Engineer: This site on the Mu-like prophage FluMu N-terminal domain-containing protein mixes an acidic loop with greasy side chains on the neighbouring helices. How does a nanobody cover the grease while satisfying the charges?

The target is: MAKELVKLKALGRIDYNGGVYIPGTEEDTFDCDPVEASRLKELGVAVDAVAAQVAPPPPPGPTAAALEAQKQKDLELQAQNDLLAKIAEAATREEIHDLLPESEPVDADFSARLTAAFQTRLAELEA

The starting nanobody is: QVQLVESGGGLVQPGGSLRLSCAASGFTFSRYAMSWVRQAPGEGFEWVSSITWLGLTLDGDSAKGRFTTSRDDAKNTLYLQMSNLQPEDTGVYYCATLRSRRRLGGSGSWGQGTQVTVSS

Computed backbone of the complex, before any changes:
């Protein structure tokens, strides 16, 4: 028969029975004998893990849609920086032309950065 | 619908000058890079020049020093001022919503063209 144990959630770092339990990690819950569990709760460093399960749910984390939106923004920024780098390294005026977008970027900051990169590299090639 | 209408072509003697115009409609002209492209009889298309939405120009080697590209966003009009014209400049001149010479057969919109003939 397994011993009767109490499941606790650490509110601070707890070293117990060879384990280390740290709040906010994957290892912040542990099984503890009833006497020591009472002591840790009286000290205010742990709570019953069952009571934490009955507490109101935490606010929802980022949705899958929000995470996908952030990923798309990161990919767009990376593509912008890659284009600016390609312009900075272009060997000919024709190469720069091949990199030009067909229309003004909607993002004003990117439009300004693109224009500056174009002007700078073109001046370098003609010096 | 996008419309580009070129005008100002004609017959001119070697050394002469012409100013081409391209009237644009059906899109927000001021946001787009525009190009002049030409085609000599029996030949492929040659990129002549481009101008960005910020007014920055880049000329092809055949146009450098002789042609000036400009735009008037208030009139939705693209211009090509050509000087010191030679028989080799003979061809049909098009304006297009192209940003590079690689895209001459691509997805850009083109006008019907205006004929320039340089001959004695």
């Amino acid at each position: 028969m397994a011993k009767e144990l109490v499941k606790l959630k650490a509110l601070g770092r707890i070293d117990y029975n060879g384990g280390v339990y740290i709040p906010g990690t994957e290892e912040d819950t542990f099984d503890c004998d009833p006497v020591e569990a009472s002591r840790l709760k009286e000290l205010g460093v742990a709570v019953d893990a069952v009571a934490a399960q009955v507490a109101p749910p935490p606010p929802p984390g980022p949705t899958a849609a929000a995470l996908e939106a952030q990923k798309q923004k990161d990919l767009e920024l990376q593509a912008q920086n890659d284009l600016l780098a390609k312009i900075a390294e272009a060997a000919t005026r024709e190469e720069i032309h091949d990199l030009l977008p067909e229309s003004e970027p909607v993002d004003a900051d990117f439009s300004a950065r693109l224009t500056a990169a174009f002007q700078t590299r073109l001046a370098e090639l003609e010096a | 619908q996008v419309q580009l209408v070129e005008s100002g072509g004609g017959l001119v003697q070697p050394g002469g000058s012409l100013r081409l115009s391209c009237a644009a409609s059906g899109f927000t002209f001021s946001r787009y890079a525009m190009s002049w492209v030409r085609q000599a009889p029996g030949e492929g298309f040659e990129w002549v020049s481009s101008i960005t939405w910020l007014g920055l120009t880049l000329d092809g080697d055949s146009a450098k020093g002789r042609f000036t590209t400009s735009r008037d966003d208030a009139k939705n009009t693209l211009y090509l001022q050509m000087s010191n014209l030679q028989p080799e400049d003979t061809g049909v001149y098009y304006c297009a919503t192209l940003r590079s010479r690689r895209r001459l057969g691509g997805s850009g919109s083109w006008g019907q063209g205006t004929q320039v003939t340089v001959s004695s």

Analyst: All structures and binding outcomes here are computed, not measured. Numbering is sequential along each chain, with no antibody scheme. Swapped residues are the binder's, and the partners they touch are the target's.

Engineer: The first trial is L56V/L58I in CDR2. L56 touches target Q119, and L58 touches R93, H97 and L122. Is the variant a stronger or weaker binder?

Analyst: Far stronger, by prediction, so both swaps carry forward. V56 keeps Q119, while I58 adds target I96 and L100. Isoleucine's branching may suit that hydrophobic patch, though neither swap is isolated.

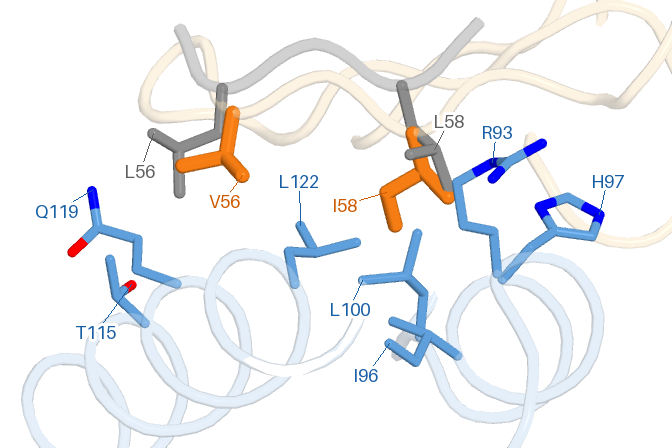
L58I and L56V near target I96, L100 and Q119, with old side chains gray, new ones orange and target residues blue. Throughout, dashed lines are the polar contacts of just the one model drawn; some don't hold up in repeat predictions, and the text doesn't count them.

Engineer: Next is A33N/R101Y. In CDR1, A33 shares a backbone hydrogen bond with target E102; in CDR3, R101 has no stable partner. With only these differences, would binding remain the same?

Analyst: No, it is predicted to decrease. N33 adds a hydrogen bond to target P101's backbone and Y101 meets D98, but the pose shifts and binder W47 loses contacts, perhaps outweighing those additions.

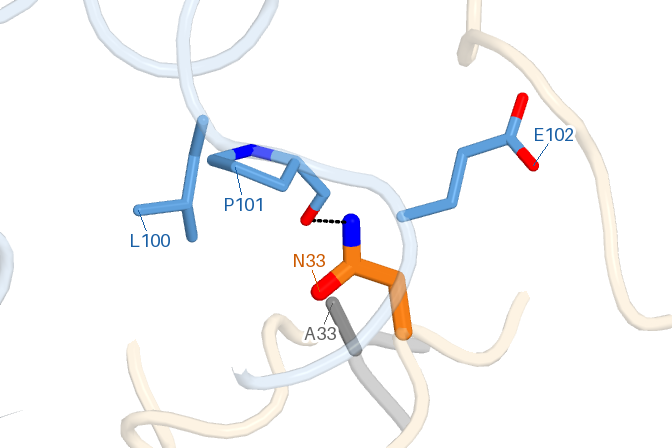
A33N beside target L100, P101 and E102.

Engineer: In CDR3, L98 rests against target H97, L100 and E102, while R103 has no lasting contact. Does L98G/R103S cost us anything?

Analyst: Yes, some predicted binding is lost. G98 only grazes E102, and S103 stays unengaged. Removing the side chain at 98 plausibly leaves the target loop less supported.

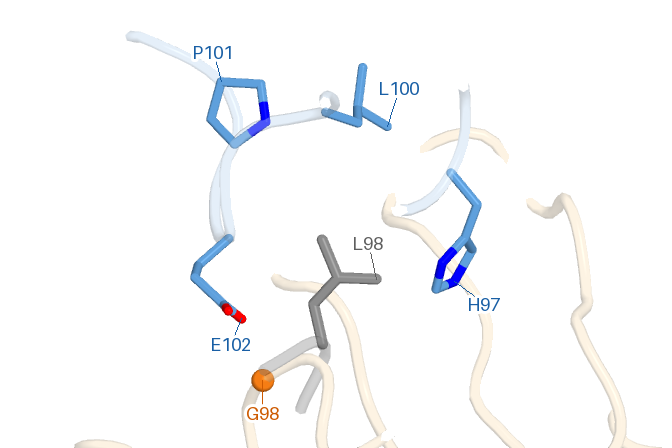
L98G beside target H97, L100 and E102.

Engineer: A33 bonds to target E102's backbone, and V56 touches Q119. Which direction does affinity move with A33S/V56L?

Analyst: Downward, in the prediction. S33 adds a hydrogen bond to E102, and L56 meets target H97 and F118. The pose shifts and binder W47 again loses contacts, which may be the cost.

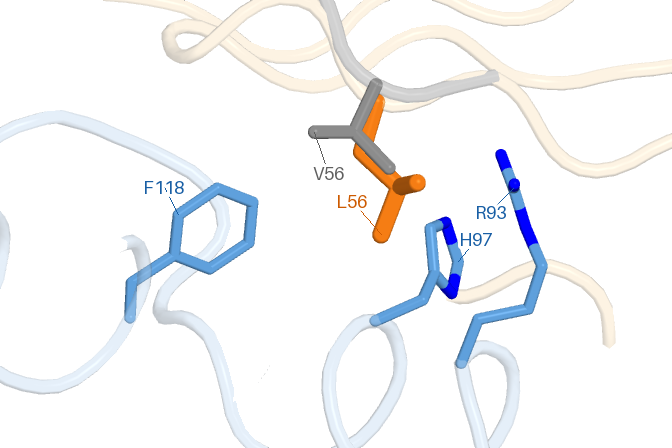
V56L near target R93, H97 and F118, with the old binder laid onto the new pose.

Engineer: Now V56L/R99P. V56 touches target Q119; R99, in CDR3, bonds to L100's backbone and leans on E102. Stronger or weaker than the best design so far?

Analyst: Stronger, as modelled, and both swaps stay. L56 spans target F118, Q119 and L122. P99 has no stable partner, but binder R101 gains a salt bridge to target D98. Better helix coverage or a reshaped CDR3 could be responsible.

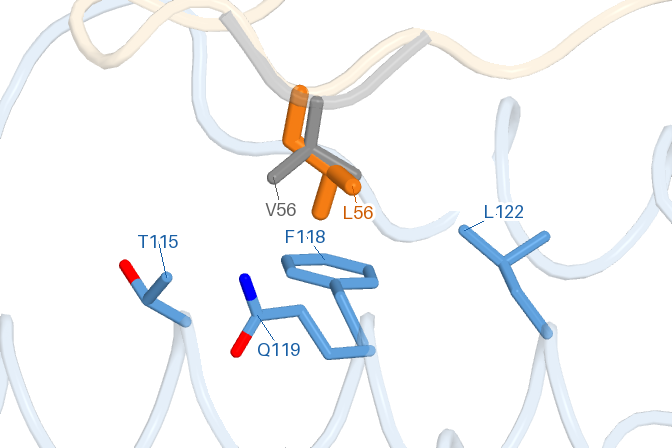
V56L among target F118, Q119 and L122.

Engineer: L54, in CDR2, touches target T115, and R101 has that bridge to D98. If L54I/R101I were the only difference, would binding hold?

Analyst: No, predicted binding falls sharply. I54 still touches T115, whereas I101 engages nothing consistently. Losing a positive charge beside this acidic surface is the likelier cause.

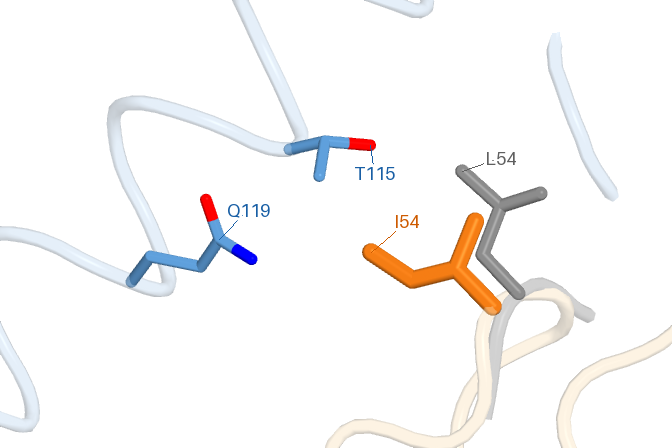
L54I beside target T115 and Q119.

Engineer: Y32, in CDR1, lies against target E102 and S103, and L98 against L100 and E102. Is there a cost to Y32N/L98Y?

Analyst: Yes, a large predicted loss. N32 hardly reaches either partner, and Y98 keeps only E102. The loop may need the broad ring at 32, or tyrosine may fit poorly at 98.

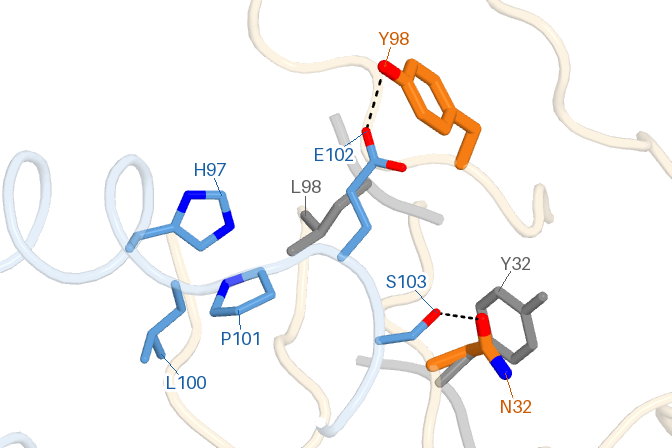
L98Y and Y32N around target L100, E102 and S103.

Engineer: Consider L54F/L56F/P99D. L54 touches target T115, L56 spans F118, Q119 and L122, and P99 is unengaged. Which way does affinity go?

Analyst: Steeply downward, by prediction. F54 spreads over T115, F118 and Q119, F56 retains only L122, and D99 skims target H97. Two rings may crowd the helix, and another acid may be unwelcome here.

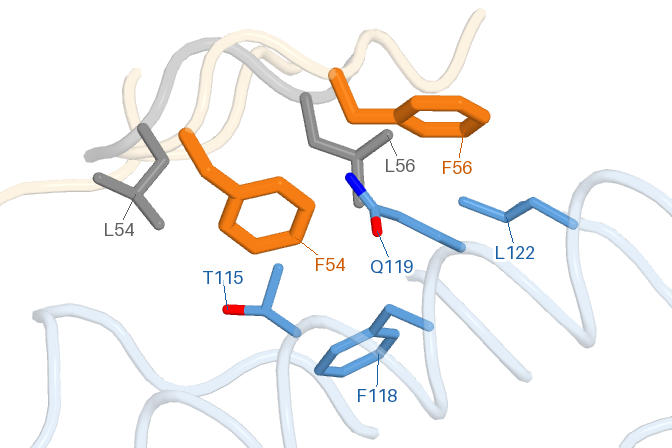
L56F and L54F along target T115, F118, Q119 and L122.

Engineer: L56 covers those same three helix residues, and L98 touches target L100 and E102. Is the L56V/L98G variant stronger or weaker?

Analyst: Far weaker, as computed. V56 holds only target Q119, G98 just brushes E102, and binder W47 and S50 lose hydrogen bonds to target H97. Both trials containing L98G lose, which casts suspicion on that glycine without isolating it.

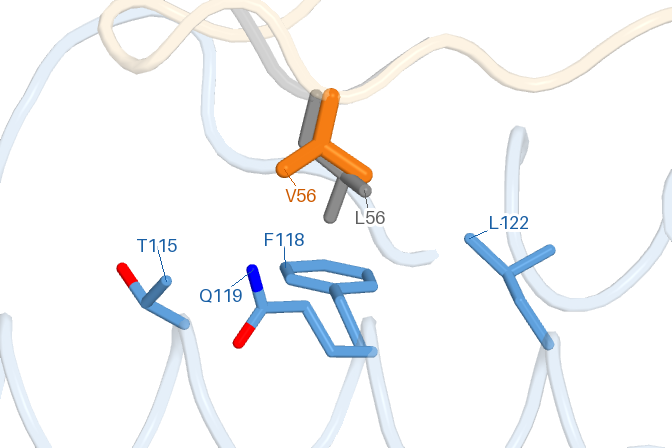
L56V beside target F118, Q119 and L122.

Engineer: A33 touches target L100 and bonds to E102; I58 sits against R93, I96 and L122. Would binding be unchanged with A33S/I58L?

Analyst: No, it is expected to decrease. S33 keeps the backbone bond but loses L100, and L58 moves to target E94 and H97 in a shifted pose. Every replacement of A33 so far accompanies a shift, suggesting alanine helps seat the binder.

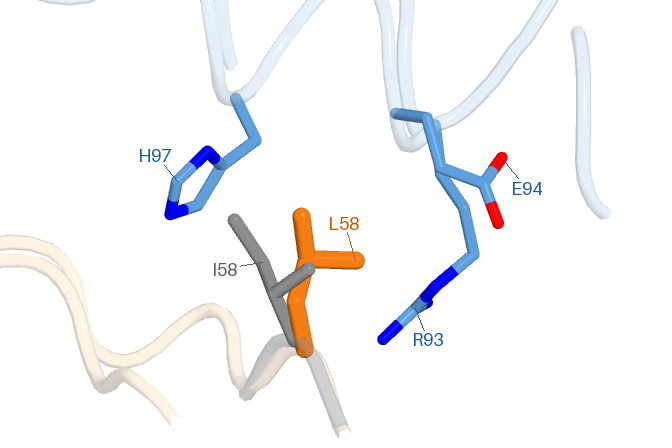
I58L near target R93, E94 and H97, with the old binder laid onto the new pose.

Engineer: L54 touches target T115, L98 touches L100 and E102, and P99 has no regular partner. Does L54A/L98R/P99G cost any binding?

Analyst: No, it gains predicted binding and becomes the best design so far. A54 and G99 make only glancing contacts, R98 lies against E102, and binder W53 picks up target L100. Arginine may complement the acidic loop, but it shows no salt bridge, and the contacts don't clearly explain the gain.

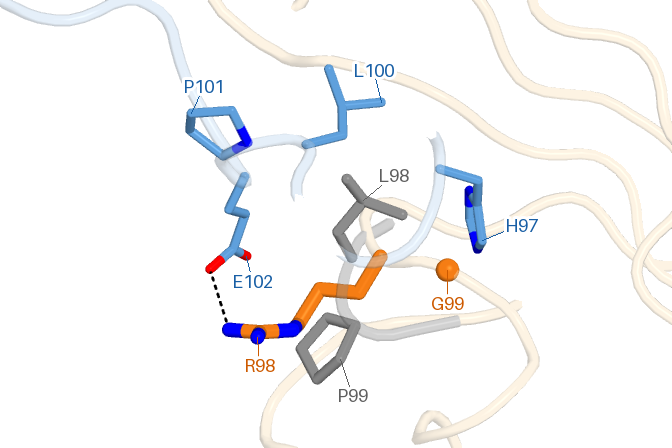
L98R and P99G near target H97, L100 and E102.

Engineer: W53, in CDR2, contacts target L100, P101, S103, E104, P105 and L114. T97, in CDR3, grazes E102. Where does affinity move with W53R/T97R?

Analyst: Far downward, in the prediction. R53 forms a salt bridge with E104 and a hydrogen bond with target S111, but the broad packing disappears, as does binder A33's backbone bond. R97 finds no partner. Polar links probably cannot replace the ring's surface.

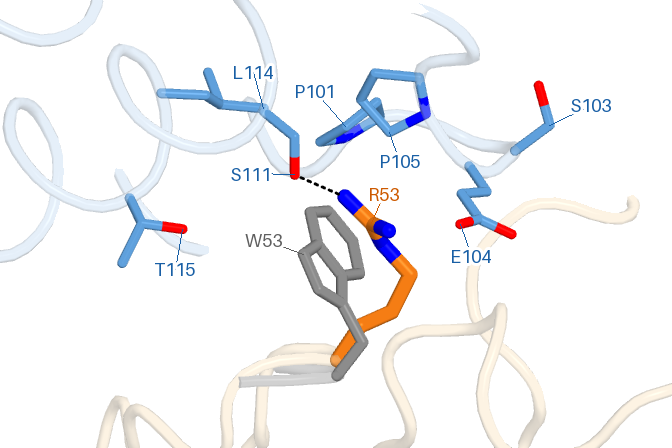
W53R among target E104, P105, S111 and L114.

Engineer: W53M/G108N changes that same tryptophan and a CDR3 glycine with no lasting contact. Stronger or weaker?

Analyst: Much weaker, as modelled. M53 touches only target E104, N108 is unengaged, and binder A33 again loses its backbone bond. Hydrophobicity alone seems insufficient without a wide, flat shape.

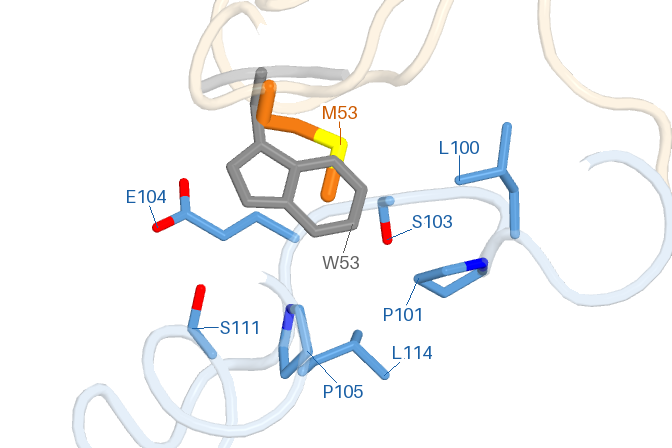
W53M among target L100, E104, P105 and L114.

Engineer: A33 contacts target L100 and E102, while L56 covers F118, Q119 and L122. With A33N/L56Y as the only difference, would binding stay the same?

Analyst: No, a large decrease is predicted. N33 bonds to target P101's backbone and Y56 to Q119, but they give up L100 and L122 respectively. Trading hydrophobic fit for hydrogen bonds appears unfavorable here.

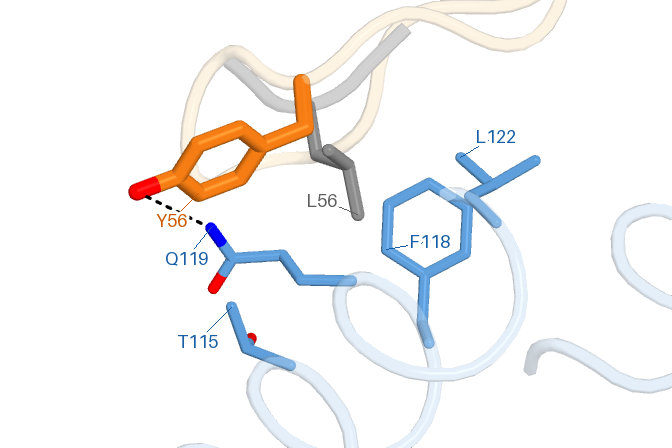
L56Y beside target F118, Q119 and L122.

Engineer: R31, in CDR1, holds target E104 through hydrogen bonds and a salt bridge. L56 has its same three partners. Does R31L/L56I cost us anything?

Analyst: No cost; predicted binding roughly holds, though the swaps are not kept. L31 preserves the backbone-to-backbone bond with E104, and I56 touches target T115 and Q119. That suggests the charge at 31 is dispensable and 56 tolerates a similarly sized aliphatic residue.

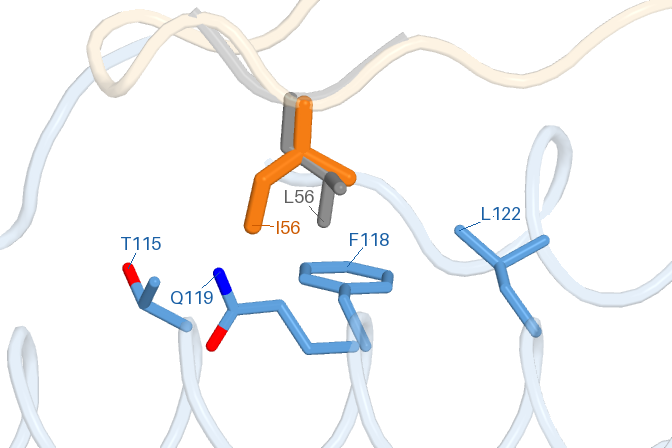
L56I beside target T115, F118, Q119 and L122.

Engineer: Y32 lies against target E102 and S103, S35 in CDR1 skims H97, and W53 spans the loop and L114. Which direction does Y32R/S35L/W53L take affinity?

Analyst: Sharply downward, as computed. R32 gains a salt bridge to E102 and L35 still skims H97, but L53 keeps only target E104. Binder A33's backbone bond vanishes, as with every W53 replacement, so the tryptophan probably helps align the two backbones.

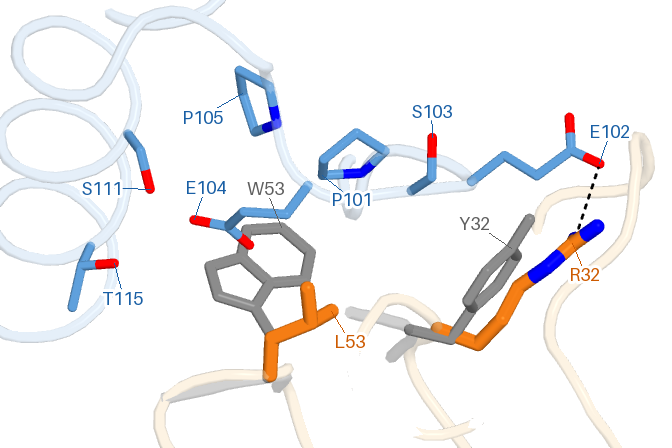
W53L and Y32R around target E102, S103, E104 and P105.

Engineer: Which design comes out best overall?

Analyst: The one from the eleventh trial, predicted to bind far better than the start, with a confidently modelled interface. Its net swaps are L54A/L58I/L98R/R99G, with position 56 back at leucine.

Its sequence is: QVQLVESGGGLVQPGGSLRLSCAASGFTFSRYAMSWVRQAPGEGFEWVSSITWAGLTIDGDSAKGRFTTSRDDAKNTLYLQMSNLQPEDTGVYYCATRGSRRRLGGSGSWGQGTQVTVSS

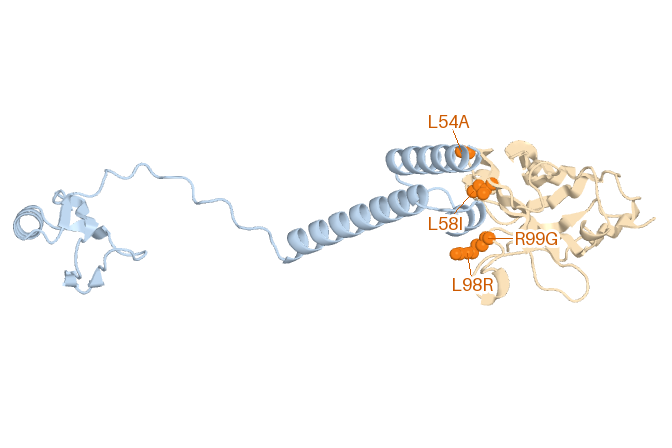
The whole final complex, with the target pale blue, the binder pale orange and side chains that differ from the start as orange spheres.

Engineer: What does this target want from a binder?

Analyst: Swaps always come in groups here, so individual roles are inferences. At the target loop, the predictions favor the broad rings of binder W53 and Y32, a small A33, and backbone bonds from 31 and 33 to target E104 and E102.

Along the helices, they favor medium aliphatic side chains: isoleucine at binder 58, and leucine or isoleucine at 56, while alanine suffices at 54. Binder W47 and S50 hold target H97. In CDR3, they favor positive charge near the acids, with binder R98 against target E102 and binder R101 bridging to target E94.

They argue against replacing W53, putting polar residues at 33 or rings at 56, using glycine at 98, and removing the charge at 101. An extra hydrogen bond or salt bridge seldom appears to repay lost packing.